# Nanobody replacements against a Bacteroidota STAS domain-containing protein

The target is a STAS domain-containing protein from Bacteroidota.

Target sequence: MSVKSKINLKAIPGKGRENKDKEVILILGGELSVENSSQVRDFLLKNLKAFEKFTLRLSDVVAVDLSILQLLQRFIWDAESLKKATMVEFNLSPDIEAFLEKTGFRPLLSLSTNK

Starting nanobody, numbered sequentially along the chain: QVQLQESGGGLVQPGGSLRLSCAASGLQDLPYGVGWFRQAPGKEREFVAMITDFFGITDYADSVKGRFTISRDNGKNTVYLQMDSLKPEDTAVYYCAADGHNRQYLYDRYPENSWGQGTQVTVSS

Here is the predicted structure of the unmutated complex.
């Protein structure tokens, strides 16, 4: 299996009494590019509807482009409109970190909506 | 700054229907969400419905669930509120507001100057 052609999208619901706070960790990794944008969009939409509090975890990312970064930003903004909290965790290679800095998305995605 | 204009209000009998429109313009302040609110005489303005900008997720006040439907027209800056099974208690001036959301002002969802002028809905026999 090739990491370059594969995408990893997983939702890990929070624990406790039937996940009372409706928390979820959304793991996004692999090739986060326009070719997979429909998969990412559908994943984000499904979880935005199902949960109230989100940790977006970017890990094992092989590639990322502006289309995916825009989807993530739109997810955060729509969640804010619904009064749903978001947080973003980055675990990225130096090259991808530099790309986020150059495009200005690193600061935009780093904002937290918690208290 | 988003400029909003409501339309579609009027007089209707109980059980009737109306469709309100909220037209938005203003290229610099595209809304991230649009909400409908209403205010009856002598009462505070109350939330009715909202739709998010990108994913189109909707939310409704309990008093209108199942009767009102909010939607957004693709390719146009127009949001609609379809109101069915209208009741006298739905009588109010209806306002749309754009979520002028700015990251540095996360809790200021509906700035005062983002509201339209309102459209009157009267439900009476």
């Amino acid at each position: 299996m090739s990491v370059k052609s594969k995408i990893n999208l997983k939702a890990i619901p929070g624990k406790g009494r039937e996940n009372k706070d409706k928390e979820v960790i959304l793991i996004l990794g692999g090739e986060l590019s326009v070719e997979n944008s429909s998969q990412v969009r559908d994943f984000l939409l499904k979880n935005l509807k199902a949960f109230e509090k989100f940790t977006l975890r970017l890990s094992d990312v092989v590639a990322v482009d502006l289309s995916i970064l825009q989807l993530l930003q739109r997810f955060i903004w729509d969640a804010e409109s619904l009064k749903k909290a978001t947080m973003v965790e980055f675990n990225l290679s130096p090259d991808i970190e530099a790309f986020l800095e150059k495009t200005g998305f690193r600061p935009l995605l780093s904002l937290s909506t918690n208290k | 700054q988003v400029q909003l204009q409501e339309s579609g209000g009027g007089l209707v009998q109980p059980g009737g229907s109306l469709r309100l429109s909220c037209a938005a313009s203003g290229l610099q302040d595209l809304p991230y969400g649009v909400g409908w609110f209403r205010q009856a005489p002598g009462k505070e303005r109350e939330f009715v419905a909202m739709i998010t900008d990108f994913f189109g997720i909707t939310d409704y006040a309990d008093s209108v669930k199942g009767r009102f439907t909010i939607s957004r027209d693709n390719g146009k800056n127009t949001v609609y509120l379809q109101m069915d099974s209208l009741k006298p208690e739905d009588t109010a001036v209806y306002y749309c507001a754009a979520d002028g959301h700015n990251r540095q002002y996360l809790y200021d969802r509906y700035p005062e100057n983002s509201w339209g002028q309102g459209t009157q809905v009267t439900v009476s026999s």

None of these binders has been made or assayed; all structures and binding effects are computed predictions.

## Mutant 1: F55V

Owing to F55V, the complex is predicted to weaken sharply. The binder's F55, in CDR2, lies against the target's helical residues L45, L48, F75 and D78, and its backbone hydrogen-bonds to D78. With valine, the nanobody has no reliable modeled placement. The short, branched side chain probably cannot cover the hydrophobic patch that the ring spans.

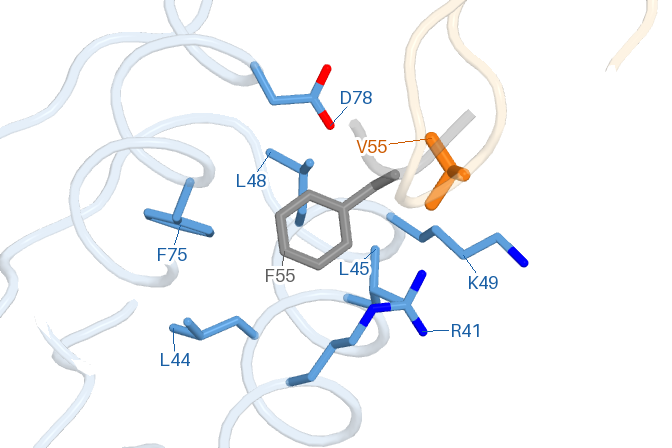
F55V beside target L45, L48, F75 and D78, with the old side chain gray, the new one orange and target residues blue. Dashes in these pictures mark polar contacts in a single prediction; only those that persist from model to model count as bonds in the text.

## Mutant 2: F54Q+R109L

Once F54Q+R109L is introduced, the predicted interaction becomes far weaker. In CDR2, F54 rests on target R41, L71 and R74. In CDR3, R109 contacts target S81 and hydrogen-bonds to its backbone, though it sits near the like charge of K83. The mutant cannot be placed with confidence. Losing a ring between two arginines is a plausible cause, but so is losing the R109 bond.

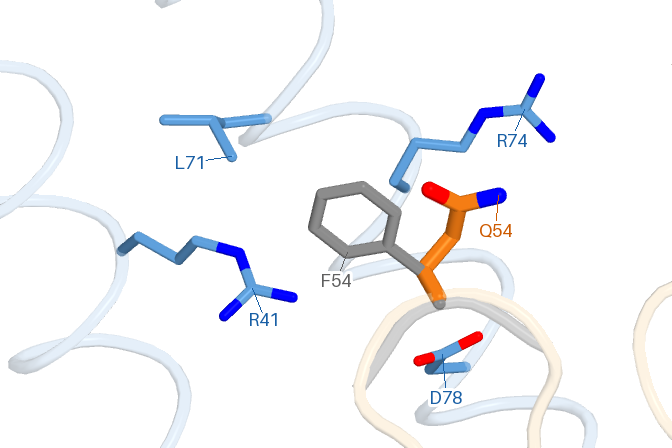
F54Q with target R41, L71, R74 and D78.

## Mutant 3: D99W

As a result of D99W, predicted affinity is neither gained nor lost, and the replacement is not kept. D99, in CDR3, hydrogen-bonds to target S81, whereas tryptophan only grazes that serine. The bond appears dispensable, and the large ring finds little to lie against.

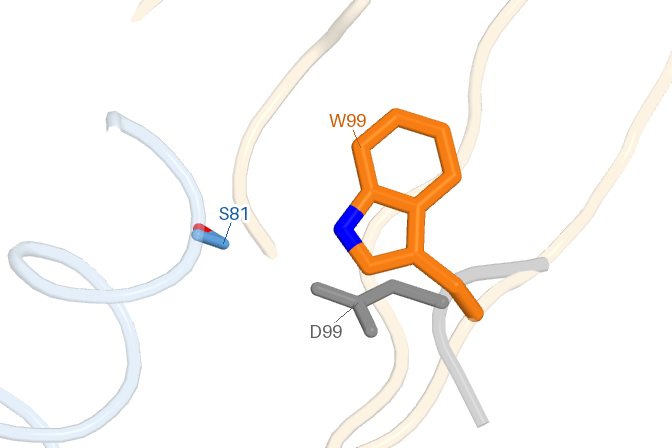
D99W with target S81.

## Mutant 4: G56A+L106I

The modeled complex suggests that G56A+L106I leaves binding about where it is in the best design so far, still the starting nanobody. Position 56 in CDR2 brushes target D78 as either glycine or alanine. In CDR3, isoleucine gives up the faint contact of L106 with target E80, and the binder's Y32 leaves target W77. These contacts seem to contribute little.

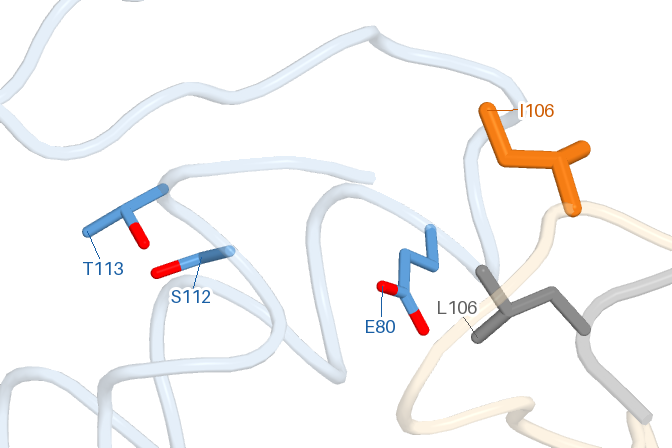
L106I with target E80, S112 and T113.

## Mutant 5: T52P

Owing to T52P, the complex is expected to be much weaker. The binder's T52, in CDR2, hydrogen-bonds to target D78 and nestles against D78 and L82. The proline mutant has no dependable pose. Proline cannot donate a hydrogen bond, and its ring may also distort the stretch of backbone where residues 53 to 55 bond to the same aspartate.

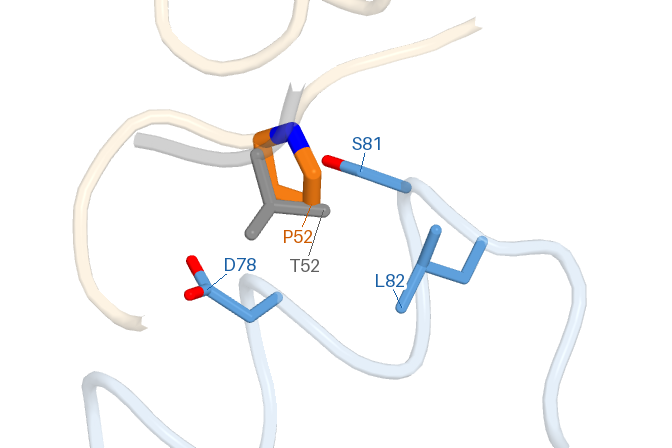
T52P with target D78, S81 and L82.

## Mutant 6: N102G+Q104G

Once N102G+Q104G is introduced, the predicted interaction strengthens, and this mutant becomes the best design so far. Neither original CDR3 residue holds a lasting contact with the target. Now G102 skims target W77 and E80, G104 skims E80, and the nanobody shifts, taking its Y32 off W77.

Such light contacts hardly explain the gain. The glycines may instead let the loop settle differently, and neither can be credited alone. In the new pose, the binder's F55 also reaches target R41 and L44, and L106 rests on S81. The binder's R103, which had touched W77 and formed a salt bridge with E80, no longer has a steady partner.

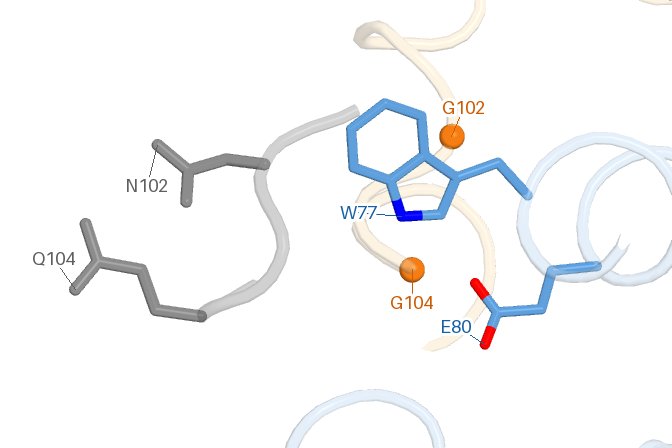
N102G+Q104G with target W77 and E80, the old binder laid onto the new pose.

## Mutant 7: F55V

As a result of F55V, now on the two-glycine background, much of the predicted affinity is lost. Here the phenylalanine covers target R41, L44, L45, L48, F75 and D78, and valine again leaves the binding pose uncertain. The altered CDR3 apparently cannot compensate for a smaller side chain on this patch.

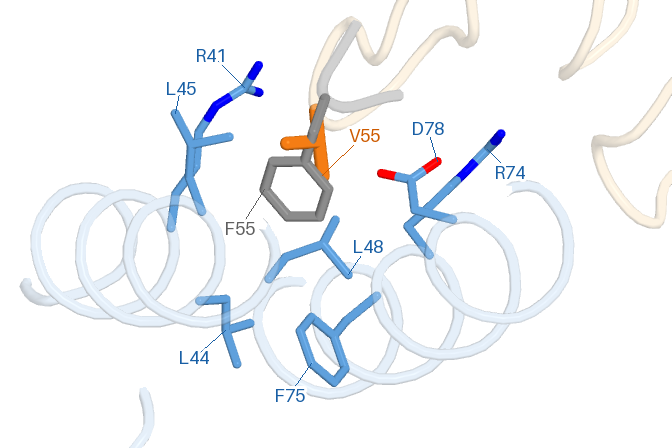
F55V with target R41, L44, L45, L48, F75 and D78.

## Mutant 8: D59E

The modeled complex suggests that D59E does not appreciably change binding relative to the best design so far, so it is set aside. D59, in CDR2, has no stable target contact, and the longer glutamate just reaches target L82. A carboxylate has little to offer a leucine, which fits the neutral result.

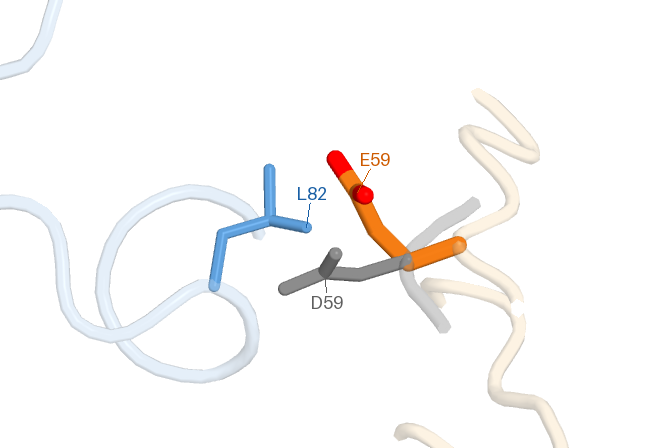
D59E with target L82.

## Mutant 9: D53L

Owing to D53L, the complex is predicted to be about as stable as before, and the aspartate is retained. In CDR2, D53 makes a backbone hydrogen bond to target D78 while placing its own negative charge nearby. Leucine removes that repulsion but loses the bond, keeping only a glancing contact, and the binder's F55 picks up target R74. These effects may cancel, or each may be small.

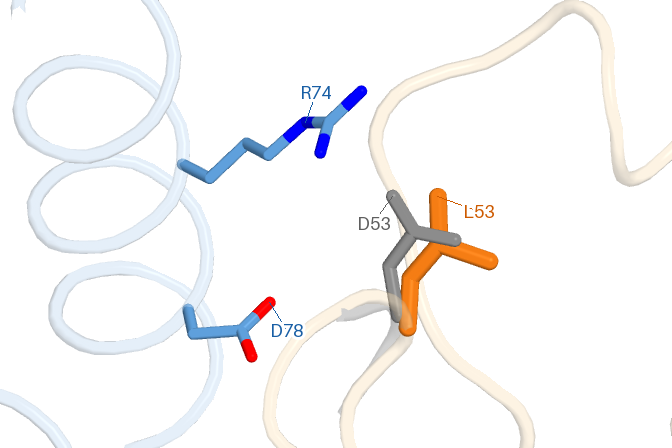
D53L with target R74 and D78.

## Mutant 10: D53Y+L106Y

Once D53Y+L106Y is introduced, the modeled interaction weakens. Y53 keeps the backbone bond to target D78, but Y106 loses the leucine's hold on S81. The binder's F54 moves off target L71 toward W77 and D78, and its P31 also meets W77. The lost S81 contact or the displaced F54 could be responsible, but the two tyrosines are not examined separately.

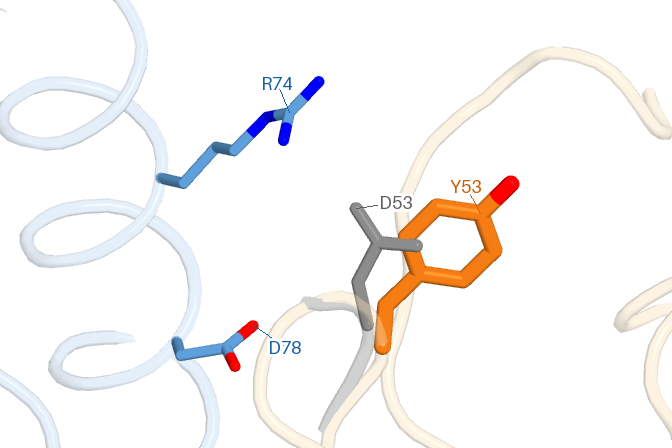
D53Y with target R74 and D78.

## Mutant 11: F55P+L106A

As a result of F55P+L106A, predicted affinity falls steeply, and no trustworthy pose emerges. Proline removes both the ring that covers target L44, L45, L48 and F75 and the backbone NH available to D78. Alanine shortens the side chain resting on target S81. Given the valine mutants, F55P is the likelier cause, although L106A may contribute.

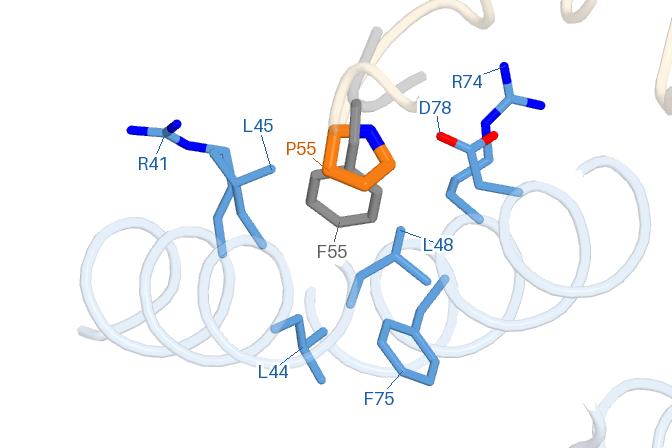
F55P with target L44, L45, L48, F75 and D78, the mutant laid onto the earlier design's pose.

## Mutant 12: I57F

The modeled complex suggests that I57F greatly loosens binding compared with the best design so far. I57, in CDR2, fits among target L45, L48, K49 and L82, sharing the first two with the binder's F55. With phenylalanine, the nanobody no longer docks convincingly. Both side chains are hydrophobic, so shape is the likely problem: a second rigid ring may crowd the patch.

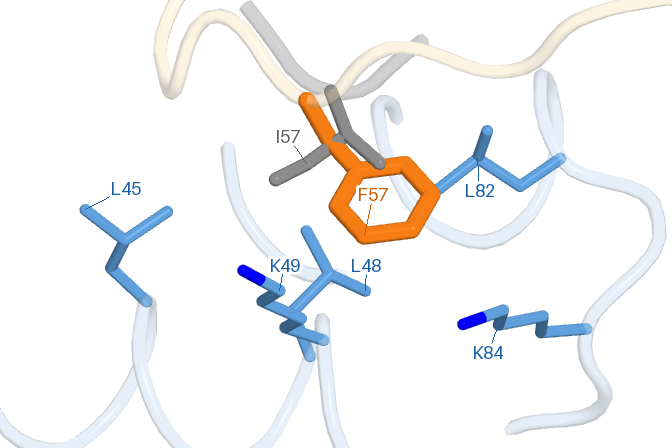
I57F with target L45, L48, K49 and L82.

## Mutant 13: G102F+L106M

Owing to G102F+L106M, the complex is predicted to weaken. F102 loses the glycine's light contacts with target W77 and E80 and finds no others that last. M106 gives up the leucine's contact with S81 and merely brushes E80. Reduced loop flexibility and the lost S81 contact are both plausible causes, and this pair does not distinguish them.

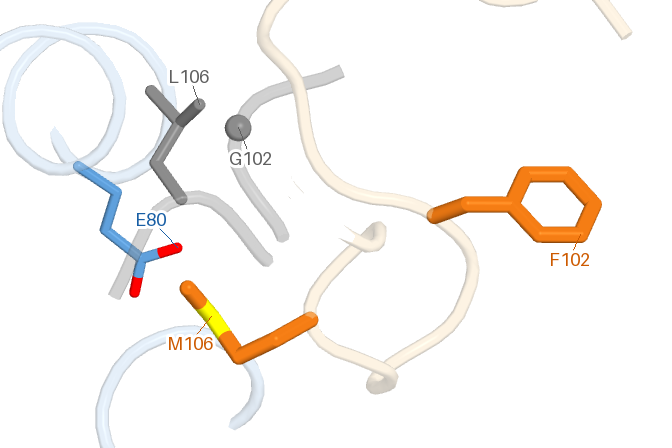
G102F+L106M with target E80, the old binder laid onto the new pose.

## Mutant 14: T52P

Once T52P is introduced on the two-glycine background, the predicted interaction again weakens severely. This time the model shows proline still lying against target D78 and L82, with the binder's F55 adding a contact to R74. What disappears is the threonine's hydrogen bond to D78. Filling the space is apparently insufficient, though proline's backbone constraint could matter as well.

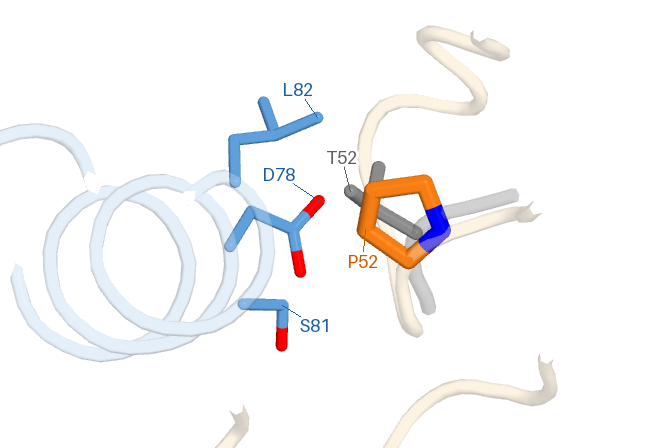
T52P with target D78, S81 and L82.

## Mutant 15: D53N+R103T

As a result of D53N+R103T, computed affinity stays about level, and neither replacement is carried forward. Asparagine keeps the backbone bond to target D78 without the like charge. Position 103, in CDR3, has no consistent target contact as either residue. The binder's F55 gains target R74, and F54 trades L71 for W77 and D78. The same F54 movement accompanies D53Y+L106Y, so it probably does not explain that mutant's decline by itself.

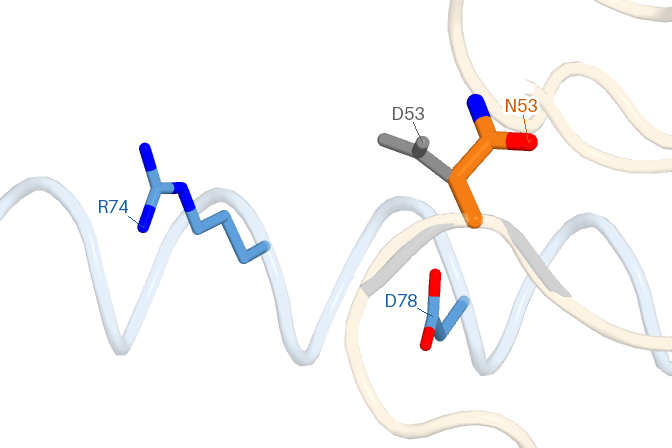
D53N with target R74 and D78.

## Mutant 16: F54Y

The modeled complex suggests that F54Y tightens binding, and it joins the two glycines in the best design so far. Like phenylalanine, tyrosine lies on target R41, L71 and R74 and keeps the backbone bond to D78. The unchanged contacts do not explain the improvement. One possibility is that a ring with a polar tip better suits a site flanked by arginines.

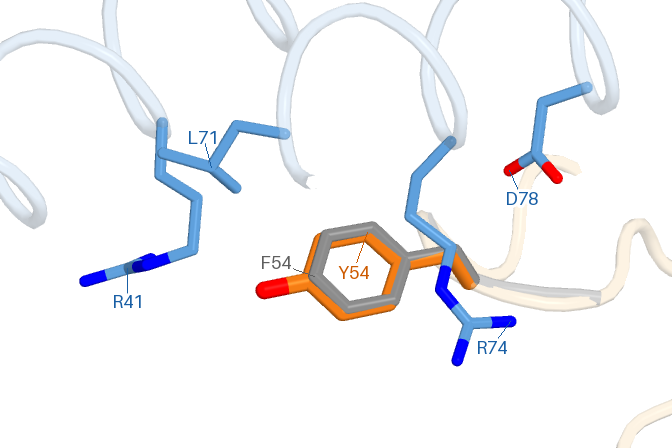
F54Y with target R41, L71, R74 and D78.

## Mutant 17: P31N

Owing to P31N, the predicted complex is neither stronger nor weaker to any real extent, and proline stays. This CDR1 position makes only marginal contact with target R74 before and after. It probably lies too far toward the rim for the added amide to matter.

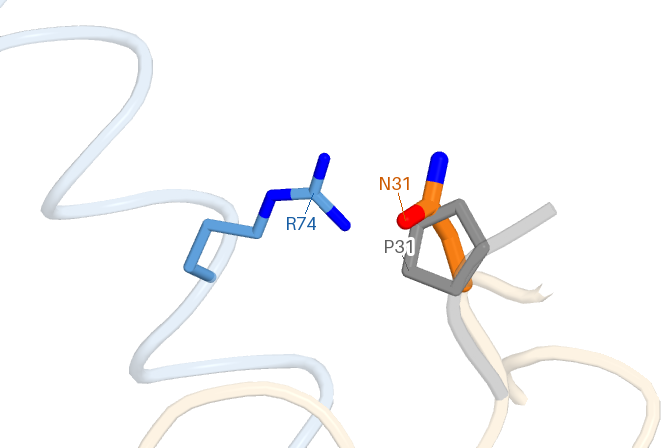
P31N with target R74.

## Mutant 18: F55K

Once F55K is introduced, the interaction is predicted to weaken drastically, leaving no credible pose. Lysine is long, but it lacks the flat surface that phenylalanine presents to target L44, L45, L48 and F75. It would also bring a positive charge into a hydrophobic patch next to R41. Together with valine and proline, it points to a need for a broad, nonpolar side chain.

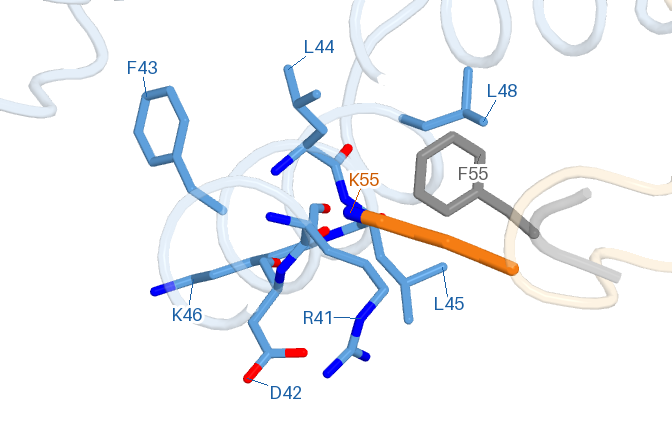
F55K with target R41, L44, L45 and L48, the mutant laid onto the earlier design's pose.

## Mutant 19: Y105S

As a result of Y105S, predicted affinity rises, and the replacement is kept. Y105, in CDR3, has only a fleeting contact with target S81, whereas serine sits against K83 in a target loop. Removing a bulky, little-used ring may allow CDR3 to approach this edge of the site more closely.

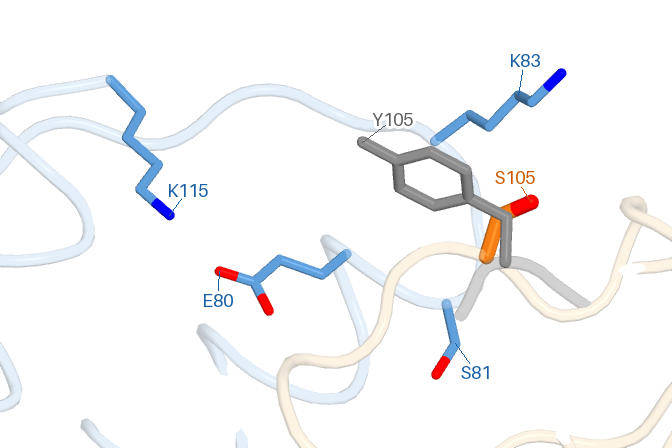
Y105S with target E80, S81 and K83.

## The resulting design: F54Y+N102G+Q104G+Y105S

The best design overall carries F54Y+N102G+Q104G+Y105S. It is predicted to bind far better than the starting nanobody, with a confidently modeled interface.

Final sequence: QVQLQESGGGLVQPGGSLRLSCAASGLQDLPYGVGWFRQAPGKEREFVAMITDYFGITDYADSVKGRFTISRDNGKNTVYLQMDSLKPEDTAVYYCAADGHGRGSLYDRYPENSWGQGTQVTVSS

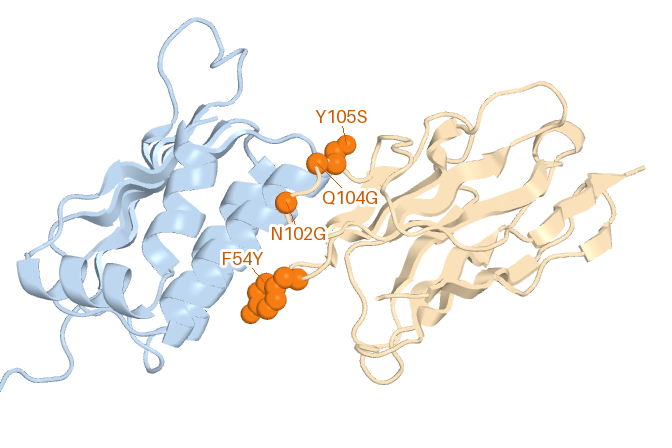
The whole final complex, with the target pale blue, the binder pale orange and side chains that differ from the start as orange spheres.

## What the target wants from a binder

The predictions favor a CDR2 anchored on the target's helical surface around D78. The binder's T52 hydrogen-bonds to that aspartate, as do the backbones of residues 53 to 55. Position 55 favors phenylalanine over the patch formed by target L44, L45, L48 and F75, while position 57 favors a compact, branched isoleucine against L45, L48 and L82. Position 54 suits an aromatic ring across target R41, L71 and R74, with tyrosine preferred to phenylalanine.

In CDR3, the models favor small residues: glycines at 102 and 104, taken together, and serine at 105. In the final complex, the binder's H101 rests on target W77, Y107 lies on L82 and K83, and D108 forms a salt bridge with K83, although none of these three is probed by replacement. L106 contacts target S81 and shares a backbone hydrogen bond with it. Leucine is the cautious choice there, since every mutant that changes it after the pose shift fares worse, though always with a second replacement.

The predictions argue against proline at 52, small or charged residues at 55, and phenylalanine at 57. Positions 31, 59 and 99 tolerate the replacements tried without benefiting from them. Position 53 likewise accepts uncharged leucine with no gain, even though its aspartate forms a salt bridge with target R74 in the final complex. Overall, the predictions favor preserving the CDR2 anchor and trimming CDR3 side chains that make little contact.